# Mutating a minibinder against a DUF4174 domain

The target is a DUF4174 domain-containing protein from Acetobacteraceae.

Target sequence: MALGLMTLMGATQSPSRLVIVVGQPNDPRVIQQHATLDQDAAALRERDVVVRGMTPEAAQHEWPDPGDKPEVIFEVLLIGKDGGVKLRRTTPVASSEITRLIDTMPMRQREMK

Starting binder sequence: GSVEGLRLYAVEYEGLKEPLVFISVNGNAEIMTVKEARKVLIAFAKERLPKNKKKAKEFIKLLKSMSDKELFKLLADDRVIEEILRYFFNDASQ

Modelled complex:
Amino acid sequence: MALGLMTLMGATQSPSRLVIVVGQPNDPRVIQQHATLDQDAAALRERDVVVRGMTPEAAQHEWPDPGDKPEVIFEVLLIGKDGGVKLRRTTPVASSEITRLIDTMPMRQREMK
Amino acid sequence: GSVEGLRLYAVEYEGLKEPLVFISVNGNAEIMTVKEARKVLIAFAKERLPKNKKKAKEFIKLLKSMSDKELFKLLADDRVIEEILRYFFNDASQ
């Protein structure tokens, strides 16, 4: 049984946002993305972000691509507290882009009140 | 957790059988198994603590005393791992 988004969200069911780095652990882009996120861990934690890894096979199971898309081997996802995909990129993403996007969300703005 | 020259945290990884660790030593980053990370941490301790072989031995003994599962849980608790790293690698006395 392949693990899916429900399992990841179940493990973090307290109110968390997810940054999911899709790729093989030895992929240089995966390593780079984790290093970038770790440098900004405090800012991400303040926004209730939990960082997770996922193999491309597991990600394809959870979010299947249409048959006419190229095979995805690296991807970054931001999953909101509502379970919705808020960002989906096939190149590394700066942590500041992630935090700025979160800060525009109505749920985030209510948290800051 | 981190100290100068070392950054590390546990990575929960969907689609793999083993939990993984992100580790960066002097800016050289890798993602590896807990078993591999233990070896890197032992090497780091030997390099970083040449003046205090007792602390190096104590840290290495701690690392070897835990199963891979126990070590992963330790690495996953940011508060605990940060305190452990400060005790062993910070020159603050006592």
């Amino acid at each position: 049984m392949a693990l899916g988004l429900m399992t990841l969200m179940g493990a973090t069911q307290s109110p968390s946002r997810l940054v999911i780095v899709v790729g093989q652990p030895n992929d240089p882009r995966v390593i780079q993305q984790h290093a970038t996120l770790d440098q900004d861990a405090a800012a991400l934690r303040e926004r209730d972000v939990v960082v997770r890894g996922m193999t491309p096979e597991a990600a394809q199971h959870e979010w299947p691509d249409p048959g006419d898309k190229p095979e995805v081997i690296f991807e970054v996802l931001l999953i909101g507290k509502d379970g919705g995909v808020k960002l989906r990129r096939t190149t590394p993403v700066a942590s500041s882009e992630i935090t700025r996007l979160i800060d525009t969300m109505p749920m985030r703005q209510r948290e800051m009140k | 957790g981190s100290v100068e020259g070392l950054r590390l945290y546990a990575v929960e990884y969907e689609g793999l059988k083993e939990p993984l660790v992100f580790i960066s030593v002097n800016g050289n980053a890798e993602i590896m198994t807990v078993k591999e990370a233990r070896k890197v941490l032992i090497a780091f301790a030997k390099e970083r603590l040449p003046k205090n072989k007792k602390k190096a031995k104590e840290f290495i003994k701690l690392l070897k005393s835990m199963s891979d599962k126990e070590l992963f849980k330790l690495l996953a608790d940011d508060r605990v791992i940060e305190e452990i790293l400060r005790y062993f690698f910070n020159d603050a006395s006592q």

All structures and binding effects described here are computed, and none has been tested by experiment.

## 1. p.Val11Ile and p.Glu14Met

With p.Val11Ile and p.Glu14Met, predicted binding is stronger than for the starting design. Strand residue 11 still rests against the target's His34, now with an extra carbon. Loop residue 14 loses its charge and its contact with target Leu8, but keeps Met54 and its backbone hydrogen bonds to Gly53 and Thr55. Added hydrophobic surface may help at either site. This variant becomes the baseline.

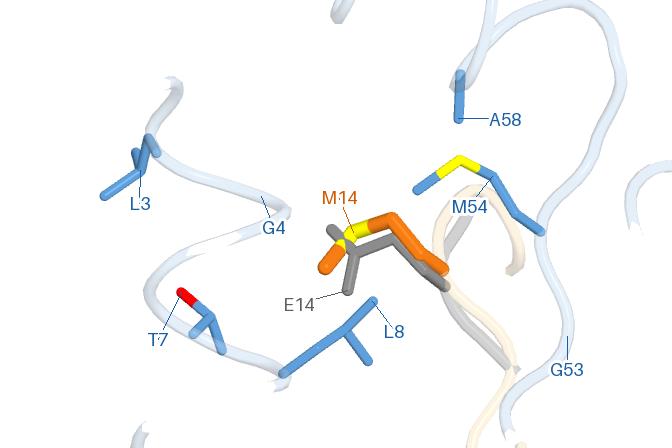
The p.Glu14Met site, with the old side chain gray, the new one orange, and target residues including Leu8, Gly53 and Met54 blue. Dashes in these pictures mark polar contacts in a single prediction; the text goes by what most predictions agree on, which may be fewer bonds.

## 2. p.Glu12Asp and p.Tyr13Ala

Combining p.Glu12Asp and p.Tyr13Ala makes predicted binding much weaker, and the binder cannot be placed reliably. In the baseline, Glu12 forms a salt bridge with target Arg52, while Tyr13 hydrogen-bonds to the Gly23 backbone and covers Pro25, Gly53, Met54 and Thr55. Losing that ring is a plausible cause, though the shorter acid may contribute.

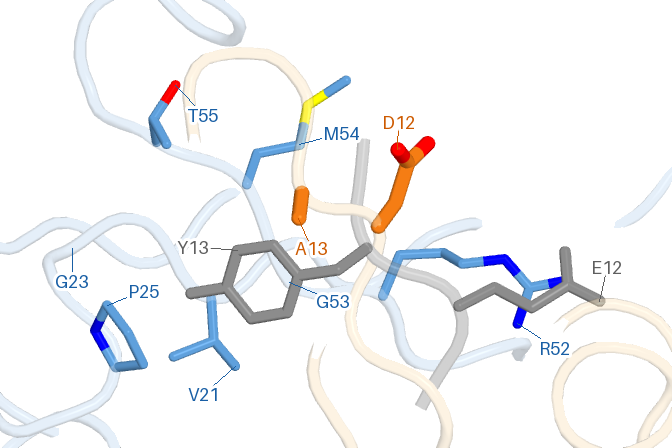
Mutations p.Glu12Asp and p.Tyr13Ala beside target Gly23, Pro25, Arg52 and Met54.

## 3. p.Ala29Pro

Predicted binding strengthens with p.Ala29Pro. Alanine at this strand position only grazes the target's Ile31, whereas the proline ring sits against it, probably filling a small hydrophobic gap. The binder's Met14 also picks up target Leu8. Pro29 joins the baseline.

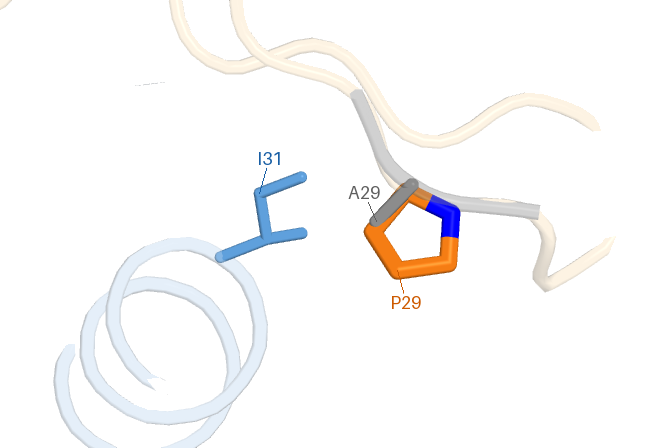
Mutation p.Ala29Pro next to target Ile31.

## 4. p.Arg7Glu and p.Glu12Asn

The pair p.Arg7Glu and p.Glu12Asn gives much weaker predicted binding and no dependable model of the complex. Baseline Arg7 holds target Asp38 through a salt bridge and a hydrogen bond to its backbone. Glutamate would bring acid against acid, while neutral Asn12 cannot form the salt bridge with target Arg52. The two effects cannot be separated here.

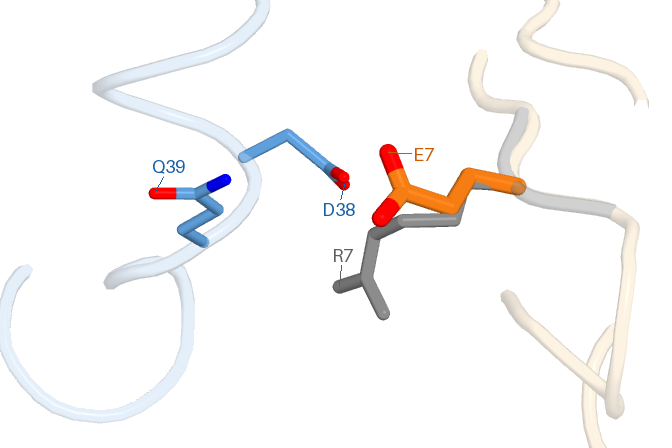
Mutation p.Arg7Glu near target Asp38 and Gln39, with the variant overlaid on the earlier pose.

## 5. p.Met14Pro

Introducing p.Met14Pro leaves predicted binding much weaker. Methionine reaches target Gly4, Thr7, Leu8 and Met54, and proline retains only Met54 from that group. Lacking an amide hydrogen, it also gives up the backbone bond to Gly53, though the one to Thr55 survives. In this sequence the losses apparently outweigh a new contact between binder Pro29 and target Ala35.

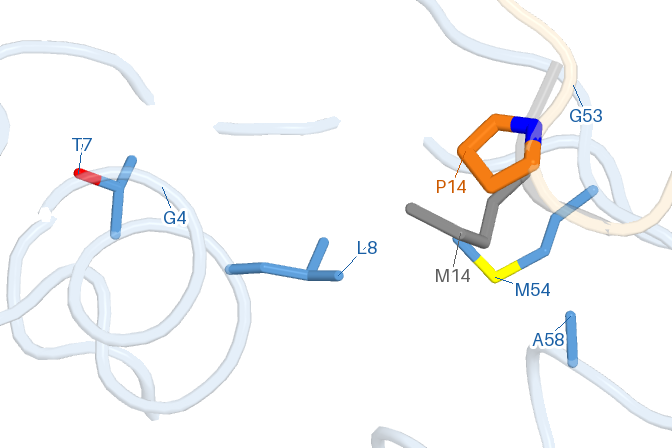
Mutation p.Met14Pro among target Gly4, Thr7, Leu8, Gly53 and Met54.

## 6. p.Leu74Val

With p.Leu74Val, predicted binding is essentially unchanged. Neither side chain at this helix position makes a lasting contact with the target, so trimming it presumably matters little to the interface. The baseline keeps leucine.

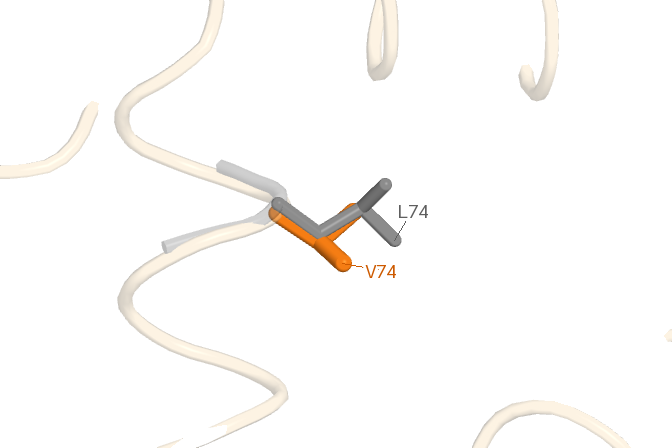
Mutation p.Leu74Val, with no target residue near enough to draw.

## 7. p.Glu12Lys

The charge reversal p.Glu12Lys weakens predicted binding. Lysine still lies along target Arg52 and keeps the backbone hydrogen bond to Gly53, but two positive charges now stand where the salt bridge was. With the other contacts preserved, electrostatics is the likely explanation, and Glu12 stays.

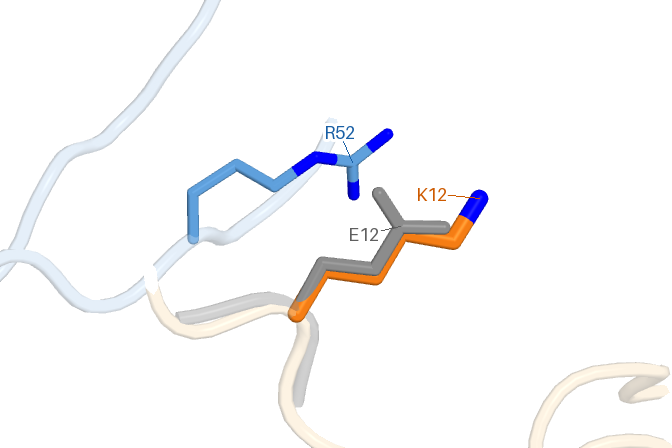
Mutation p.Glu12Lys facing target Arg52.

## 8. p.Met14Glu

The reversion p.Met14Glu leaves predicted binding about level. Glutamate keeps both backbone bonds and touches target Leu8 and Met54, though not Gly4 or Thr7. Elsewhere, binder Arg7 settles against Asp38, and Glu12 loses its salt bridge. Methionine's extra reach therefore seems to count for little, hinting that Ile11 supplied the first variant's gain. Met14 remains in the baseline.

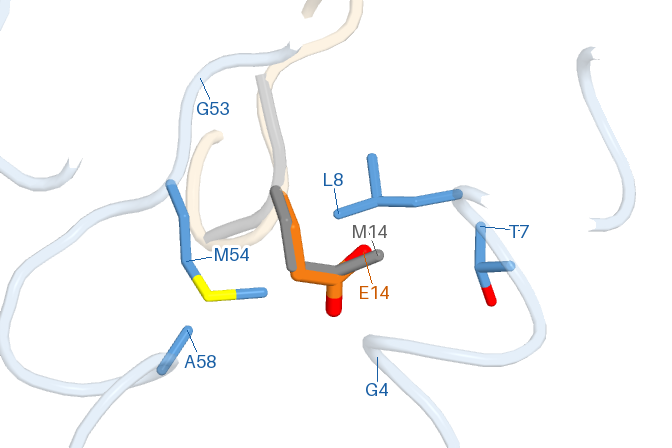
Mutation p.Met14Glu near target Gly4, Thr7, Leu8 and Met54.

## 9. p.Tyr9Arg, p.Ile11His, p.Met14Ala and p.Leu16Thr

Together, p.Tyr9Arg, p.Ile11His, p.Met14Ala and p.Leu16Thr yield weaker predicted binding. Arg9 trades tyrosine's hydrogen bonds to target His34 for a salt bridge with Asp38, but approaches the like-charged Arg45. His11 hydrogen-bonds to His34 and reaches Val51. Ala14 keeps only Met54 and the backbone bonds, and Thr16 merely brushes Pro25 and Thr55, which leucine covers. The new polar contacts may not repay the repulsion and lost packing.

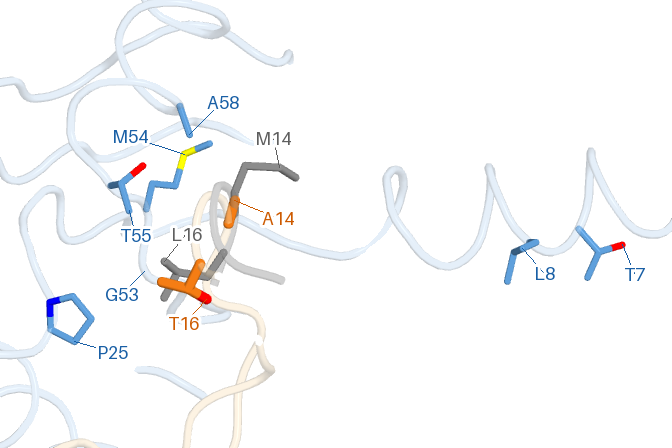
Mutations p.Met14Ala and p.Leu16Thr near target Leu8, Pro25, Met54 and Thr55.

## 10. p.Tyr13Thr

On its own, p.Tyr13Thr makes predicted binding much weaker. Threonine touches only target Thr55, abandoning Gly23, Pro25, Gly53 and Met54. The binder shifts, and its Met14 loses Leu8 and both backbone bonds, while residues 7, 9 and 11 find new contacts. The tyrosine appears both to fill its own site and to hold the loop in register.

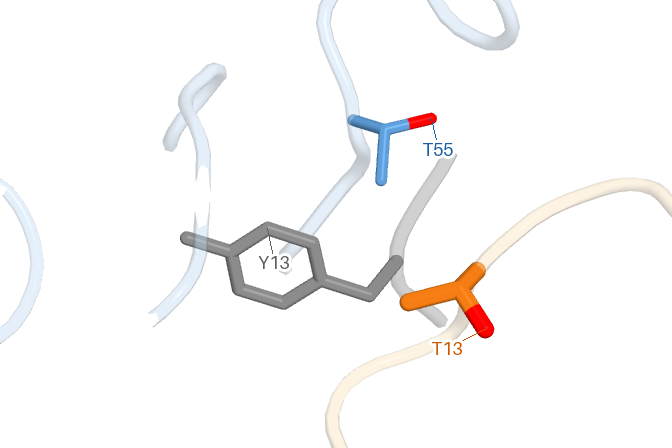
Mutation p.Tyr13Thr by target Thr55, with the old binder overlaid on the new pose.

## 11. p.Arg7Lys

Predicted binding is weaker with p.Arg7Lys. Lysine preserves the salt bridge to target Asp38 but not the hydrogen bond to its backbone. Binder Tyr9 also loses its hold on the His34 side chain, and Met14 swaps Leu8 for Arg52. Charge alone seems insufficient: arginine's branched guanidinium can serve the acid and the backbone together.

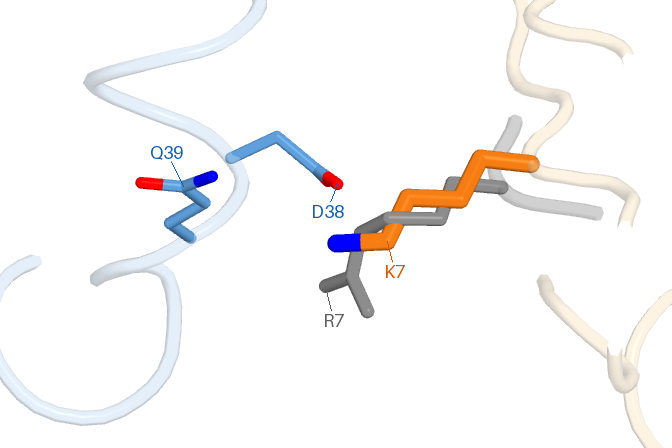
Mutation p.Arg7Lys beside target Asp38 and Gln39.

## 12. p.Arg7Tyr

Substituting p.Arg7Tyr gives much weaker predicted binding. Tyrosine hydrogen-bonds to target Asp38 but supplies neither the salt bridge nor the backbone bond, and binder Tyr9 again slips from the His34 side chain. The larger drop than with lysine suggests that positive charge matters here as well as geometry.

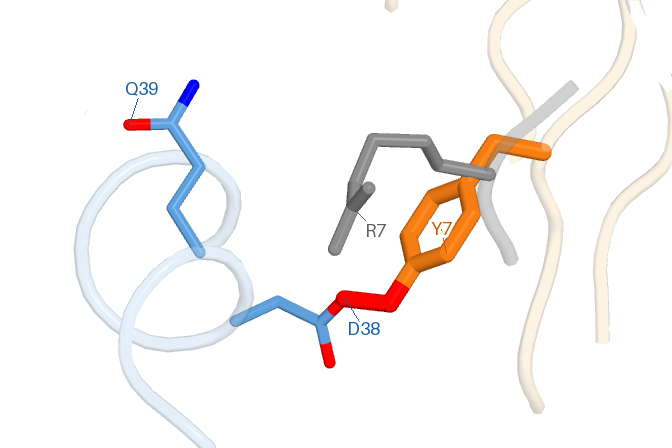
Mutation p.Arg7Tyr beside target Asp38 and Gln39.

## 13. p.Glu12Asn, p.Tyr13Leu, p.Phe22Tyr and p.Asn52Gln

For p.Glu12Asn, p.Tyr13Leu, p.Phe22Tyr and p.Asn52Gln, predicted binding is much weaker, and the binder's position becomes uncertain. The variant removes the acid facing target Arg52 and the tyrosine bonded to Gly23, and adds a hydroxyl to the ring lying on His34, Ala35 and Asp38. Binder Asn52 is outside the baseline interface. Given the threonine result, losing Tyr13 is the leading suspect.

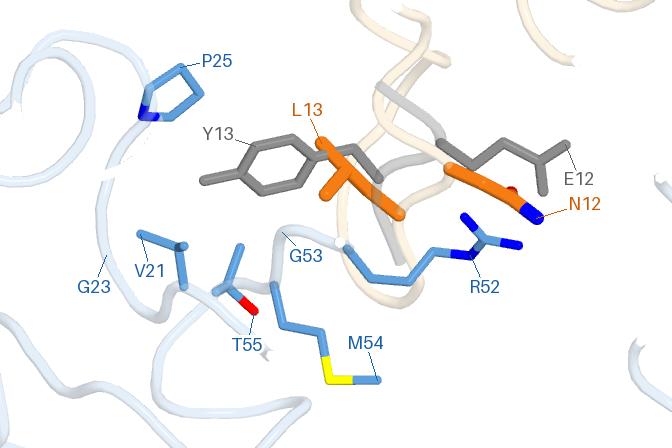
Mutations p.Glu12Asn and p.Tyr13Leu near target Gly23, Pro25, Arg52 and Met54.

## 14. p.Tyr9Ala, p.Met14Pro, p.Leu20Gln and p.Lys46Arg

The combination of p.Tyr9Ala, p.Met14Pro, p.Leu20Gln and p.Lys46Arg makes predicted binding stronger. Ala9 gives up target His34 and only skims Asp38, Gln20 loosens leucine's contact with Pro25, and residue 46 stays off the interface. Pro14 again keeps just Met54 and the bond to Thr55. Binder Ile31 gains target Val30 and Asp78 nestles against Arg45, while Glu12 loses its salt bridge and Tyr13 loses Thr55.

These contacts do not readily explain the gain. Since Pro14 alone was costly, its effect evidently depends on the accompanying mutations. All four enter the baseline.

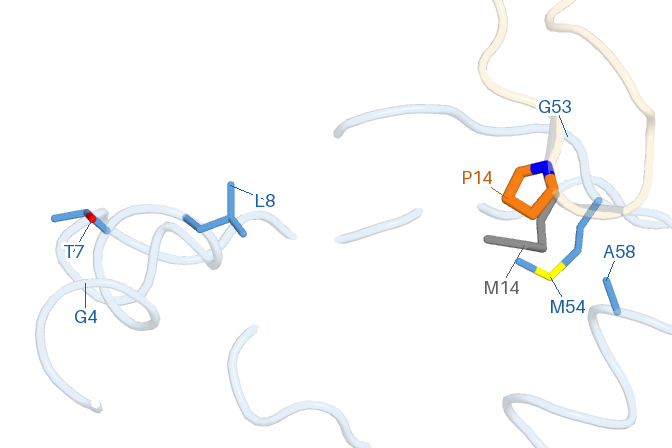
Mutation p.Met14Pro among target Gly4, Thr7, Leu8, Gly53 and Met54.

## 15. p.Ile11Lys, p.Glu12Phe, p.Leu16Val and p.Gln20Asn

With p.Ile11Lys, p.Glu12Phe, p.Leu16Val and p.Gln20Asn, predicted binding is much weaker and no convincing complex emerges. Baseline Ile11 touches target His34 and Arg52, so lysine would put a positive charge near that arginine just as phenylalanine replaces the neighboring acid. Residues 16 and 20 both shorten beside target Pro25. Any of these could contribute.

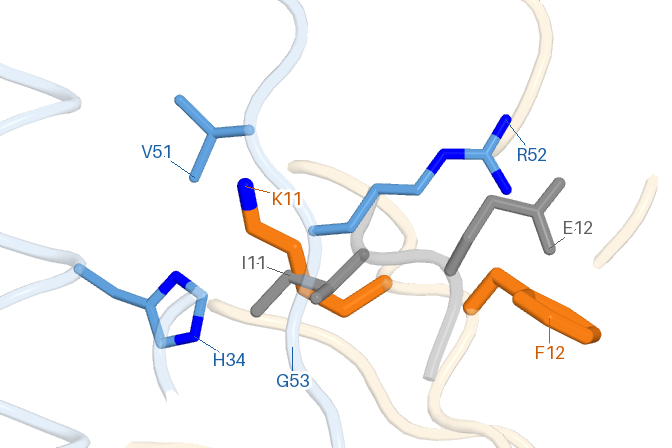
Mutations p.Ile11Lys and p.Glu12Phe near target His34, Val51, Arg52 and Gly53.

## 16. p.Arg7Lys, p.Leu8Met, p.Ala9Gly and p.Glu12Pro

Predicted binding becomes much weaker with p.Arg7Lys, p.Leu8Met, p.Ala9Gly and p.Glu12Pro. This time Lys7 makes no salt bridge and only grazes target Asp38 and Gln39, while binder residues 8 and 9 lose their faint contact with Asp38. Pro12 keeps the Gly53 backbone bond but leaves Arg52. Binder Gln20 gains packing with Pro25, and Asp78 loses it with Arg45. Releasing both Asp38 and Arg52 probably explains much of the drop.

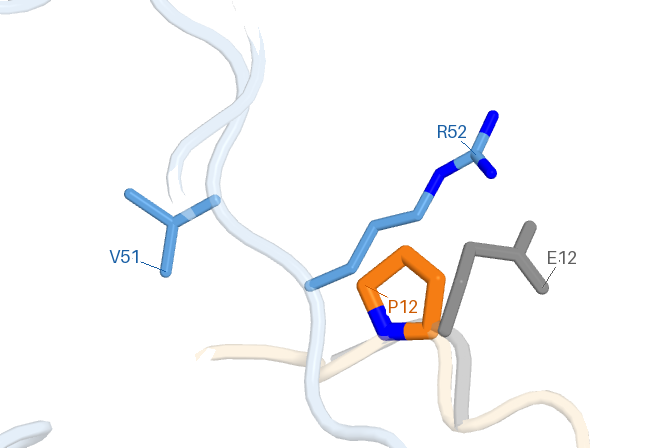
Mutation p.Glu12Pro next to target Val51 and Arg52.

## 17. p.Phe22Gln

The single mutation p.Phe22Gln weakens predicted binding. Glutamine keeps target His34 and Ala35 and hydrogen-bonds to the backbone of target Ile31, but misses Asp38. Binder Arg7 loses its bond to the Asp38 backbone and Asp78 its packing with Arg45, although Tyr13 and Pro29 gain Thr55 and Ala35, respectively. A broad ring seems to suit this helix face better than a flexible amide.

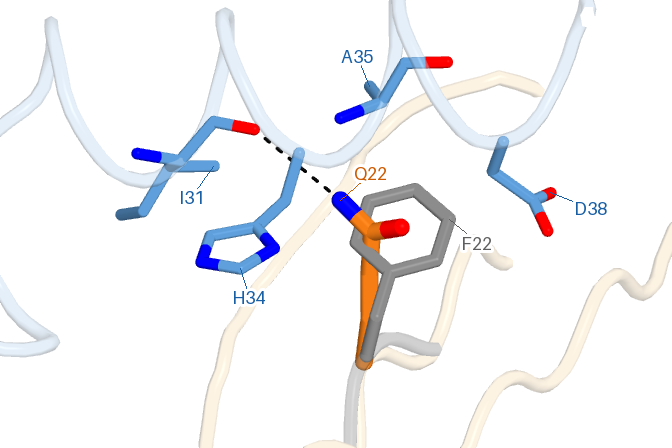
Mutation p.Phe22Gln against target Ile31, His34, Ala35 and Asp38.

## 18. p.Arg7Asn and p.Ile31Trp

Pairing p.Arg7Asn with p.Ile31Trp results in much weaker predicted binding. Short, neutral Asn7 scarcely reaches target Asp38. Trp31 keeps target Pro25, Val30 and His34 but loses the target's Ile31. Binder Phe22 exchanges Asp38 for that isoleucine, Glu12 leaves Arg52, and Tyr13 regains Thr55. Losing Arg7 could account for the result, so tryptophan's own effect is unresolved.

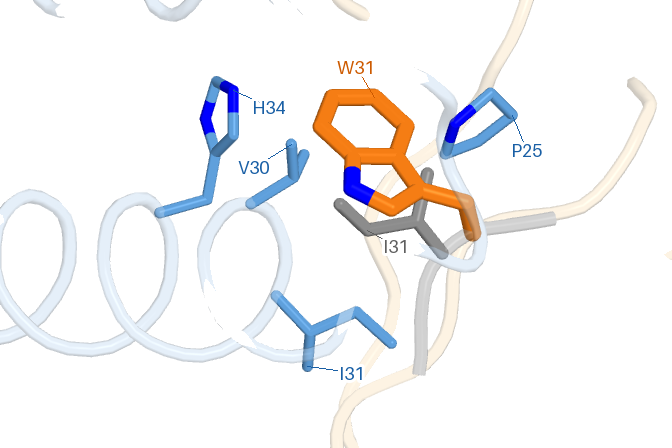
Mutation p.Ile31Trp among target Pro25, Val30, Ile31 and His34.

## 19. p.Tyr13Ile and p.Phe22Ile

Under p.Tyr13Ile and p.Phe22Ile, predicted binding is much weaker, with no trustworthy placement of the binder. Isoleucine is hydrophobic, but it cannot make tyrosine's hydrogen bond to target Gly23, and it probably covers less of His34, Ala35 and Asp38 than phenylalanine does. Both positions have already proved sensitive individually.

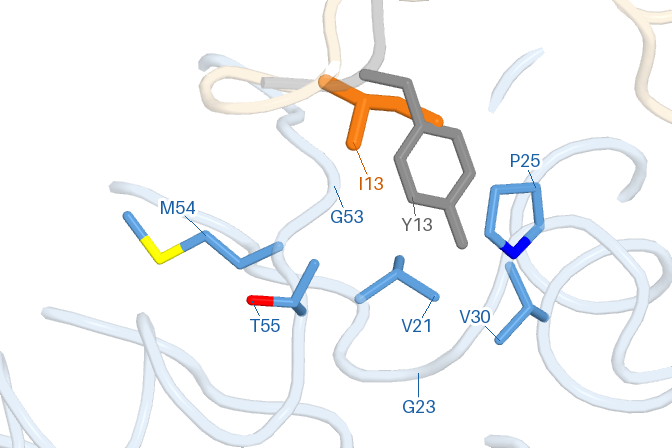
Mutation p.Tyr13Ile near target Gly23, Pro25, Gly53 and Met54.

## The best design and what the target favors

Variant 14 is the best overall, with much stronger predicted binding than the start and a confidently modeled interface. It carries p.Tyr9Ala, p.Val11Ile, p.Met14Pro, p.Leu20Gln, p.Ala29Pro and p.Lys46Arg.

Final binder sequence: GSVEGLRLAAIEYPGLKEPQVFISVNGNPEIMTVKEARKVLIAFARERLPKNKKKAKEFIKLLKSMSDKELFKLLADDRVIEEILRYFFNDASQ

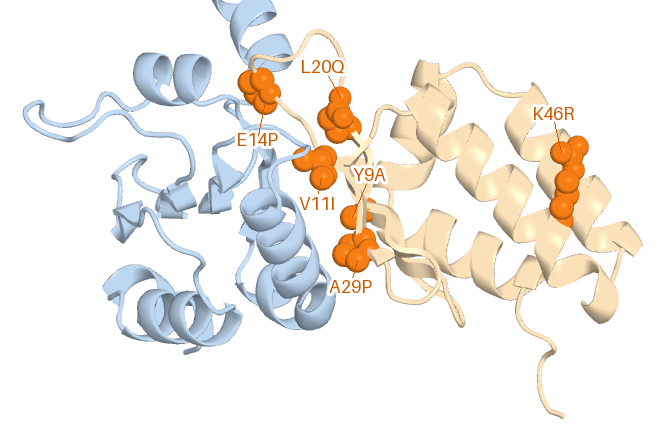
The final complex, with the target pale blue, the binder pale orange, and side chains that differ from the start as orange spheres.

The predictions favor two binder anchors above all: Arg7, engaging the side chain and backbone of target Asp38, and Tyr13, bonding to Gly23 while covering Pro25, Gly53 and Met54. Every variant replacing either fares worse. The loop around Tyr13 pairs its backbone with target Gly53 and Thr55, and glutamate suits position 12 beside Arg52, even without a persistent salt bridge.

Around these anchors, the models favor nonpolar cover. Binder Phe22 lies on target His34 and Ala35, Pro29 on Ile31, Ile11 on His34 and Arg52, and Leu16 on Pro25 and Thr55. The binder's Ile31 spans target Pro25, Val30, Ile31 and His34, while its Asp78 pairs with Arg45, though that acid is never varied. Positions 9, 14 and 20 allow more freedom, but Pro14 is favored only alongside its companion mutations. The predictions argue against positive charge facing Arg52, against shrinking the aromatic residues at 13 and 22, and against trading that packing for an extra hydrogen bond.